Mutating a nanobody against TusB

The target was the bacterial sulfurtransferase complex subunit TusB: MKVLHIIKKTNDTYAWEAALRQREKKDGQVLVLLLHDAVLASGPVDADGVFACRDDVAARGVKTKAQLVGYEEIVKMLLEADSVVCW

The starting nanobody, numbered sequentially along its chain, was: QVQLQESGGGLVQAGGSLRLSCAASGRTSNLLLMGWFRQAPGKEREFVATILIQLGDIYYTDSVKGRFTISRDNAKNTVYLQMNSLKPDDTAVYYCAARLARRSYDEPPNGGGYWGQGTQVTVSS

A model of the two together, with the target as the first chain:
């Protein structure tokens, strides 16, 4: 079972805590996708399964250790997940 | 619980235009994504265009950029694909797809995406 969490706000500690807590359950794969201002980073962005939108990162001129994904990969992730949580 | 109905396909000469529609009905309150995929004979289904309903983001595959435009009816959960400058290589069955999001991470899984039955687009040379 694959769960995708979308985080779109900077410093969204509730979203990060929820995603990390669900990962601790070990019931499947938990992924995090950072969109919009969330790419400015406020959590463990270098952890496995954390991705950031390439274009959102480029538009904001920031560096990130999160794995960069383009639009085709983002759409694939959104459609392949068993559940999507949008924060 | 979501049903998708495509329309607007047909036969058109190269360089022509078509407009596809996809209406979503049923339980659409948490609709996150609607978009279009296509499958040509003997090929895998490929991404064409999508819109993230609540975020407003619009994505296109490179081969259709500048020629295709996805848009949404503000009043309802209907998306359109305006296809201009059509090429024979655009010949395919076009499928509407939709994805819901959960309201909370504690809710049961909301399943995979939803797909329409497809509408044929044929572009003759």
């Amino acid at each position: 079972m694959k769960v995708l969490h979308i985080i779109k706000k900077t410093n969204d500690t509730y979203a990060w805590e929820a995603a990390l807590r669900q990962r601790e359950k070990k019931d499947g794969q938990v992924l995090v996708l950072l969109l919009h201002d969330a790419v400015l980073a406020s959590g463990p962005v270098d952890a496995d399964g954390v991705f950031a939108c390439r274009d959102d990162v480029a538009a904001r001129g920031v560096k990130t250790k999160a794995q960069l994904v383009g639009y085709e990969e983002i759409v694939k992730m959104l459609l392949e997940a068993d559940s999507v949580v949008c924060w | 619980q979501v049903q998708l109905q495509e329309s607007g396909g047909g036969l058109v000469q190269a360089g022509g235009s078509l407009r596809l529609s996809c209406a979503a009905s049923g339980r659409t309150s948490n609709l996150l994504l609607m978009g279009w995929f296509r499958q040509a004979p003997g090929k895998e289904r490929e991404f064409v265009a999508t819109i993230l309903i609540q975020l407003g983001d619009i994505y296109y595959t490179d081969s259709v950029k500048g020629r295709f435009t996805i848009s949404r009816d503000n009043a309802k959960n209907t998306v359109y694909l305006q296809m201009n400058s059509l090429k024979p290589d655009d010949t395919a069955v076009y499928y509407c797809a939709a994805r819901l999001a959960r309201r909370s991470y504690d809710e049961p899984p909301n399943g995979g995406g939803y797909w329409g039955q497809g509408t044929q687009v044929t572009v003759s040379s």

All structures and outcomes here were computed rather than measured, so read every effect on binding as a prediction.

Round one tried D57E in CDR2, and the variant was predicted to bind the target about as well as the starting design. Asp57 had rested against the target's His36 and hydrogen-bonded to it, close to the like-charged target residue Asp56. The longer glutamate kept the bond and avoided that charge but gave up the packing, plausibly an even trade. The starting design remained the parent, the best design so far and the base for the next mutation.

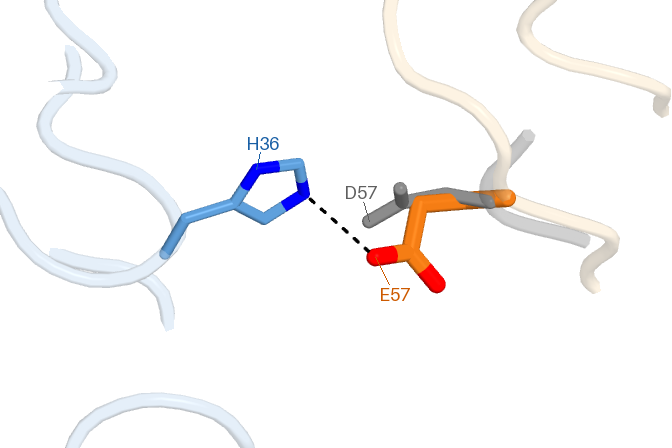
D57E is shown with the old side chain in gray, the new one in orange and the target's His36 in blue. Here and below, any dashes link polar atoms that lie close in one sampled model; the description keeps to bonds found in a majority of the models.

Next came R99Y in CDR3, and predicted binding went down sharply. Arg99 had hydrogen-bonded to the target backbone at Ala81 and Asp82 while leaning on Val84. With tyrosine there, the nanobody could not be placed reliably, leaving no new contacts to compare. A rigid ring may fit poorly where a flexible side chain had reached the backbone. The mutation was dropped.

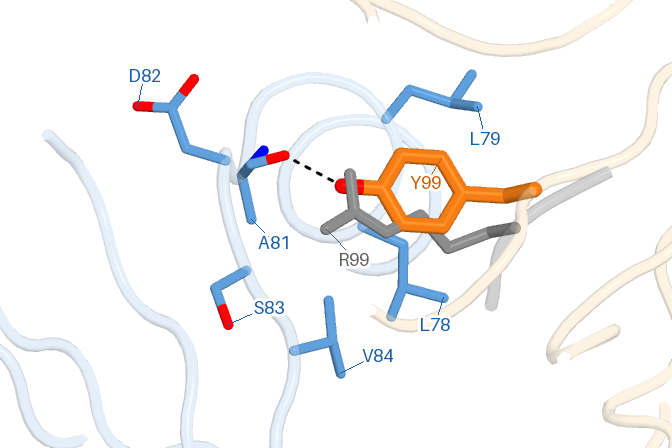
R99Y is shown beside the target's Leu78, Leu79 and Ala81 through Val84.

The R99K variant's predicted affinity for the target was maintained. Lysine still bonded to the target backbone at Ala81, although the contacts with Asp82 and Val84 were lost. A flexible hydrogen bond donor seemed to cover the essential job, but with no gain, the parent kept Arg99.

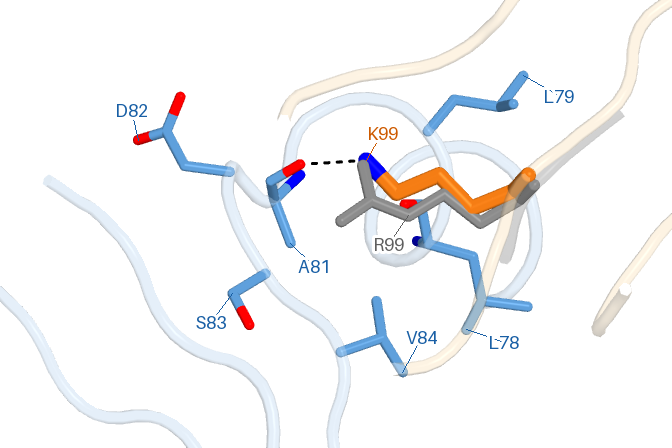
R99K is shown with target residues including Ala81, Asp82 and Val84.

In the models, R102Q in CDR3 appeared to boost binding. Arg102 had lain against the target's Ser83 and Val85, pairing backbone to backbone with Val84 between them. Glutamine preserved that pairing and replaced the packing with a hydrogen bond to Ser83, while the nanobody's Leu52 picked up the target's Leu78. A neutral amide, able to donate or accept a bond, may suit the serine on this strand better. R102Q became part of the parent.

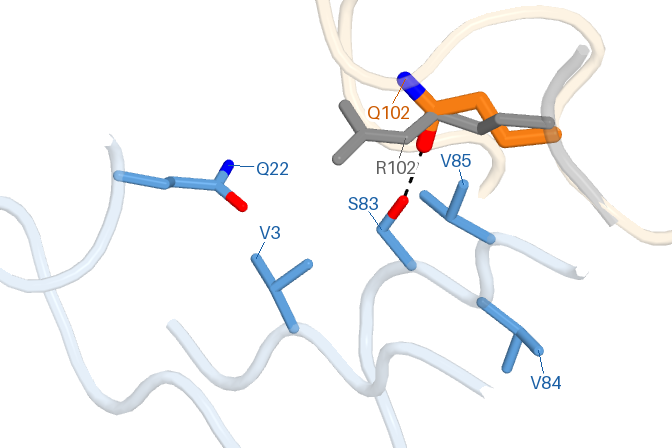
R102Q is shown with the target's Val3, Gln22, Ser83, Val84 and Val85.

The L55I variant, altered in CDR2, was predicted to bind better than this new parent. Leu55 had touched the target's Lys8 and Cys86, and isoleucine held both while adding Ile6 and Leu35. The nanobody's Leu32 also reached the target's Cys86. Leucine and isoleucine are the same size, so branching nearer the backbone probably gave a closer fit to this largely nonpolar patch. L55I was carried forward.

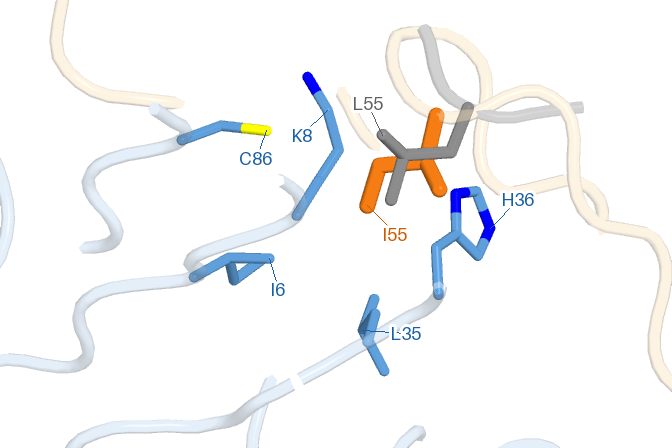
L55I is shown among the target's Ile6, Lys8, Leu35, His36 and Cys86.

With Y105W in CDR3, predicted binding stayed put. Tyr105 had covered the target's Ala18, Val85 and Trp87, and tryptophan extended that footprint to Gln22. The smaller ring apparently supplied the useful packing already, and tyrosine was retained.

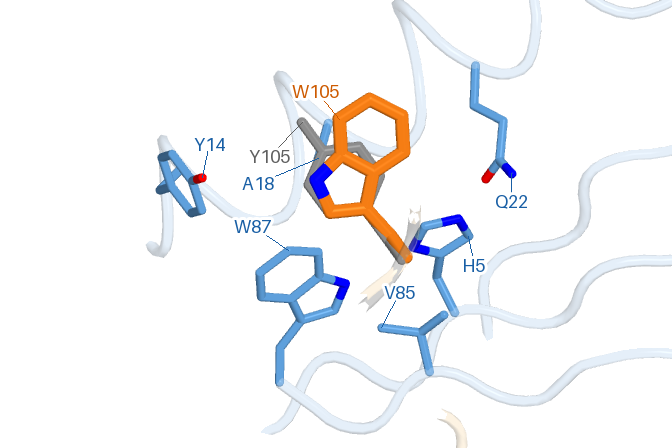
Y105W is shown with target residues including Ala18, Gln22, Val85 and Trp87.

The L52M variant's computed affinity decreased. Leucine and methionine both met the target's Leu78 from this CDR2 position, but the nanobody's Tyr59 lost its contact with the target's Ile74. The longer, more flexible methionine may have unsettled the packing along that helix. Leu52 stayed.

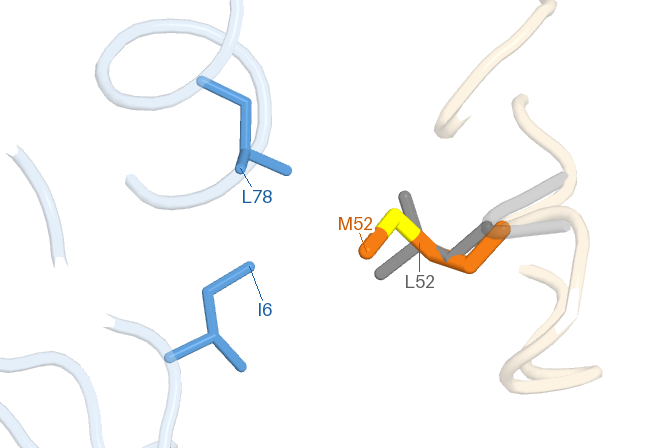
L52M is shown next to the target's Ile6 and Leu78.

As modeled, L32N in CDR1 appeared to compromise binding. Leu32 had sat against the target's Val84 and Cys86, whereas asparagine only grazed those residues and Leu78. A polar amide was probably a poor substitute for hydrocarbon on such a greasy surface, and the parent kept its leucine.

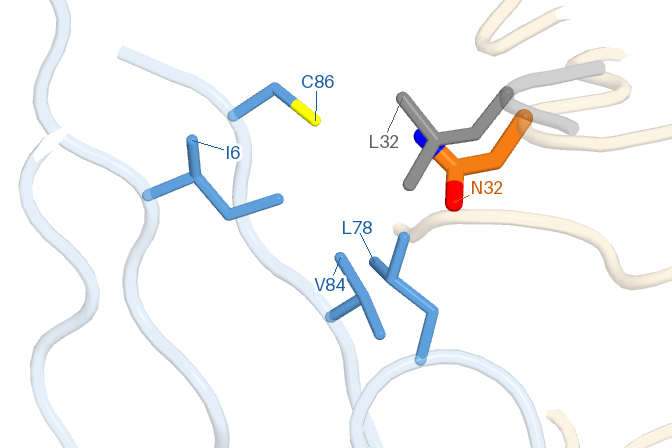
L32N is shown with the target's Ile6, Leu78, Val84 and Cys86.

A variant combining Q54E in CDR2 with N110E in CDR3 was predicted to bind worse. Gln54 had brushed the target's Lys8 and Cys86, while Glu54 found no lasting contact. Residue 110 skimmed the target's Asp82 before and after, and the nanobody's Arg99 lost a bond that it made in the parent to the target's Leu78 backbone. Negative charge near Asp82 could have been unfavorable, but these faint contacts explained little and neither mutation was tested alone. Both were discarded.

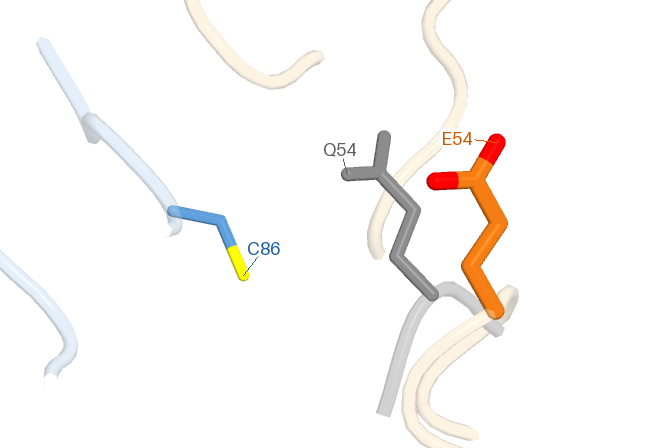
Q54E is shown near the target's Cys86.

For L33I in CDR1, expected binding held level. Isoleucine kept the contact with the target's Leu78 and added Leu79, and the nanobody's Leu32 and Phe47 reached the target's Ile6 and Tyr71, respectively. The added contacts brought no clear benefit, for reasons the structure did not reveal. The parent was unchanged.

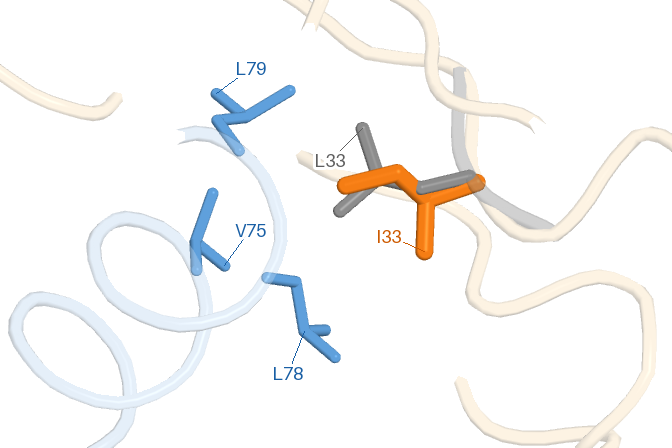
L33I is shown beside the target's Val75, Leu78 and Leu79.

When Y59K in CDR2 was paired with G111V in CDR3, predicted affinity decreased steeply. Tyr59 had spanned the target's Tyr71 and Ile74, but lysine held only Tyr71. Gly111 had formed a backbone-to-backbone hydrogen bond with the target's Asp82, whereas valine made only glancing contact with Ala81 through Ser83. The nanobody's Pro109 also let go of Asp82. Losing the aromatic ring, crowding a spot suited to glycine, or both could have been responsible. Neither mutation was kept.

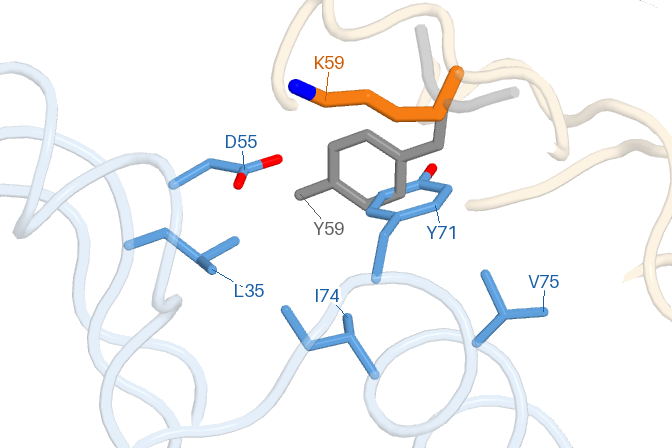
Y59K is shown with the target's Leu35, Asp55, Tyr71, Ile74 and Val75.

By the predictions, P109A in CDR3 appeared to be neutral. Proline had touched the target's Met1 and Asp82, and alanine retained only Asp82. The nanobody's neighboring Asn110 gained a backbone bond to that same aspartate, perhaps offsetting the loss. Pro109 remained.

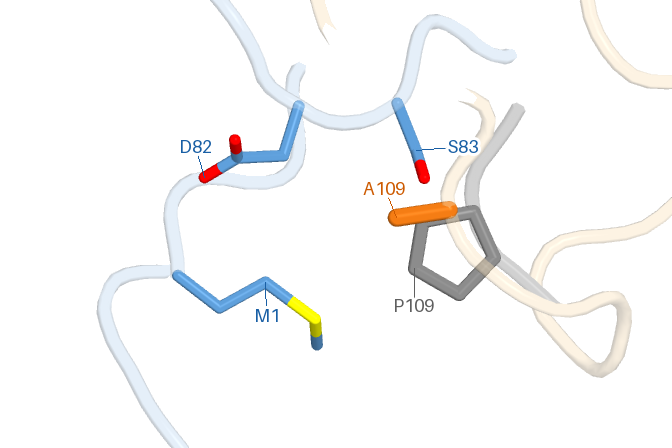
P109A is shown with the target's Met1, Asp82 and Ser83.

The variant carrying T50L in CDR2 together with R99N was predicted to bind far worse. Leu50 met the target's Val75, as threonine had. In this parent, Arg99 bonded to the target backbone at Leu78, Ala81 and Asp82 and lay against Leu78, Leu79, Ser83 and Val84. Asparagine kept only the Leu78 bond. Among other shifts, the nanobody's Phe47 moved from the target's Glu72 to Tyr71, and its Ala97 left the target's Leu79. Asparagine may have been too short, or leucine too bulky, and the pair was set aside.

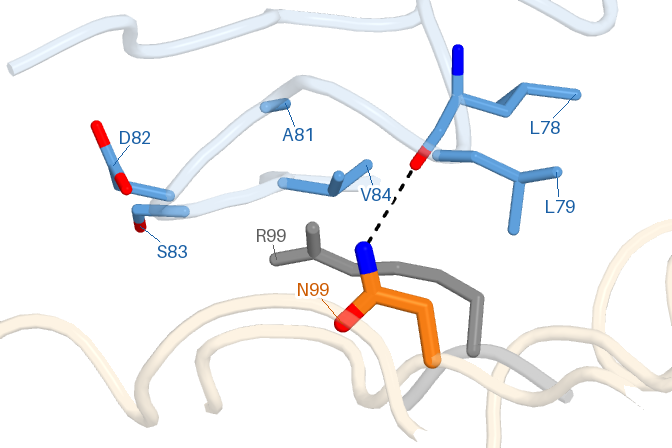
R99N is shown alongside the target's Leu78, Leu79 and Ala81 through Val84.

Under Y105F, predicted binding stayed where it was. Phenylalanine still covered the target's Ala18 and Trp87, though no longer Val85. Together with the tryptophan result, this suggested that the site accepted various aromatic rings and did not need the hydroxyl. Tyr105 was again retained.

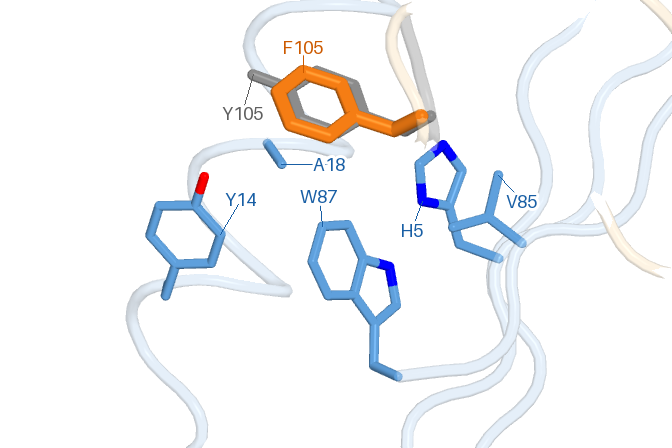
Y105F is shown with the target's His5, Tyr14, Ala18, Val85 and Trp87.

Another round revisited R99K, now alongside R102Q and L55I, and modeled affinity was maintained. Lysine kept the bonds to the target backbone at Leu78 and Ala81 and the packing against Leu78 and Leu79. Arginine's further contacts with the target's Asp82 through Val84 looked dispensable, but the parent stayed as it was.

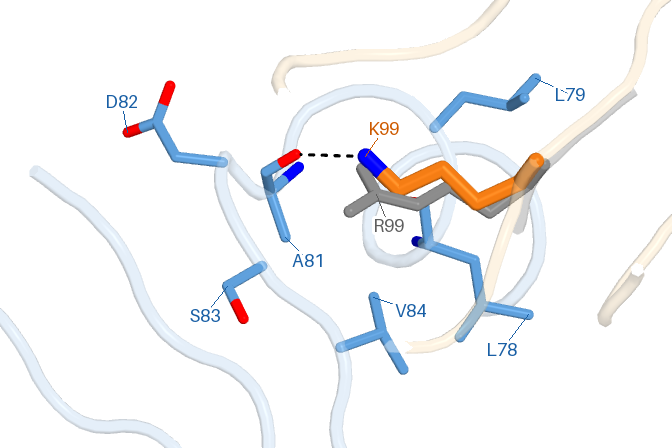
R99K is shown with target residues including Leu78, Leu79, Ala81 and Asp82.

In the calculations, T50A combined with R99Q appeared to boost binding. Ala50 preserved threonine's contact with the target's Val75. Gln99 bonded to the target backbone at Leu78 and Ala81 and touched Val84, giving up arginine's other contacts. Meanwhile, the nanobody's Leu33 gained the target's Val75 and Leu79, and its framework residue Phe37 gained the target's Lys76. The smaller alanine may have let the helix settle closer, while glutamine, longer than asparagine, could still reach Ala81. Neither mutation could be credited alone, and both were kept.

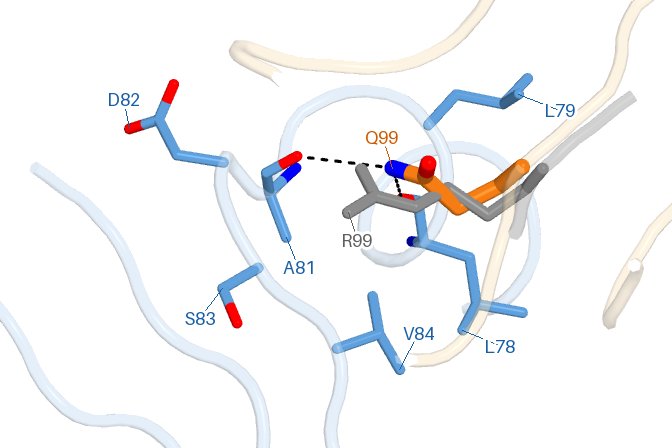
R99Q is shown next to the target's Leu78, Leu79 and Ala81 through Val84.

The best design overall carried T50A, L55I, R99Q and R102Q. Its interface was modeled with confidence, and it was predicted to bind far better than the starting nanobody. Its sequence was: QVQLQESGGGLVQAGGSLRLSCAASGRTSNLLLMGWFRQAPGKEREFVAAILIQIGDIYYTDSVKGRFTISRDNAKNTVYLQMNSLKPDDTAVYYCAAQLAQRSYDEPPNGGGYWGQGTQVTVSS

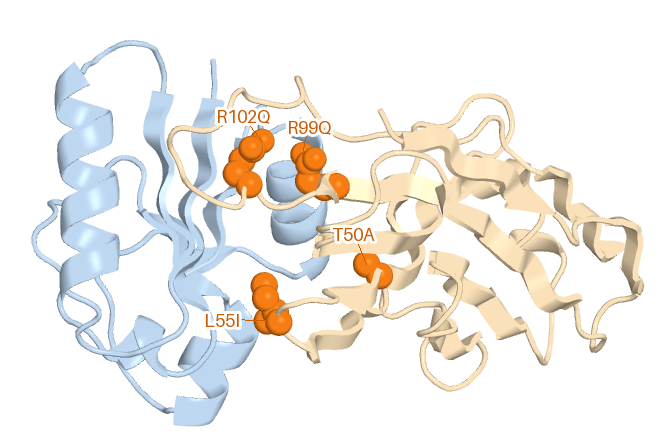
The final complex is shown with the target in pale blue, the nanobody in pale orange and the mutated side chains as orange spheres.

Taken together, the predictions favored a binder that covered TusB's helix from Tyr71 to Leu79 with nonpolar side chains. The nanobody did this with Leu33, Phe37, Phe47, Leu52, Tyr59 and Trp115, plus small alanines at 50 and 97. Against the target's strands, the models preferred leucine at nanobody position 32 and isoleucine at 55, while every aromatic ring tried at 105 served about equally.

The predictions also favored hydrogen bonds from CDR3 to the target backbone between Leu78 and Val84. Nanobody position 99 seemed to need a flexible donor long enough to reach the target's Ala81, with no requirement for positive charge. Glutamine was preferred at 102, and the nanobody's own backbone supplied bonds there and at Asn110, Gly111 and Gly113. The mutations to avoid, by these models, were tyrosine at 99, polar asparagine at 32 and methionine at 52. The pairs Q54E with N110E, Y59K with G111V, and T50L with R99N were also disfavored, though each was judged only as a combination.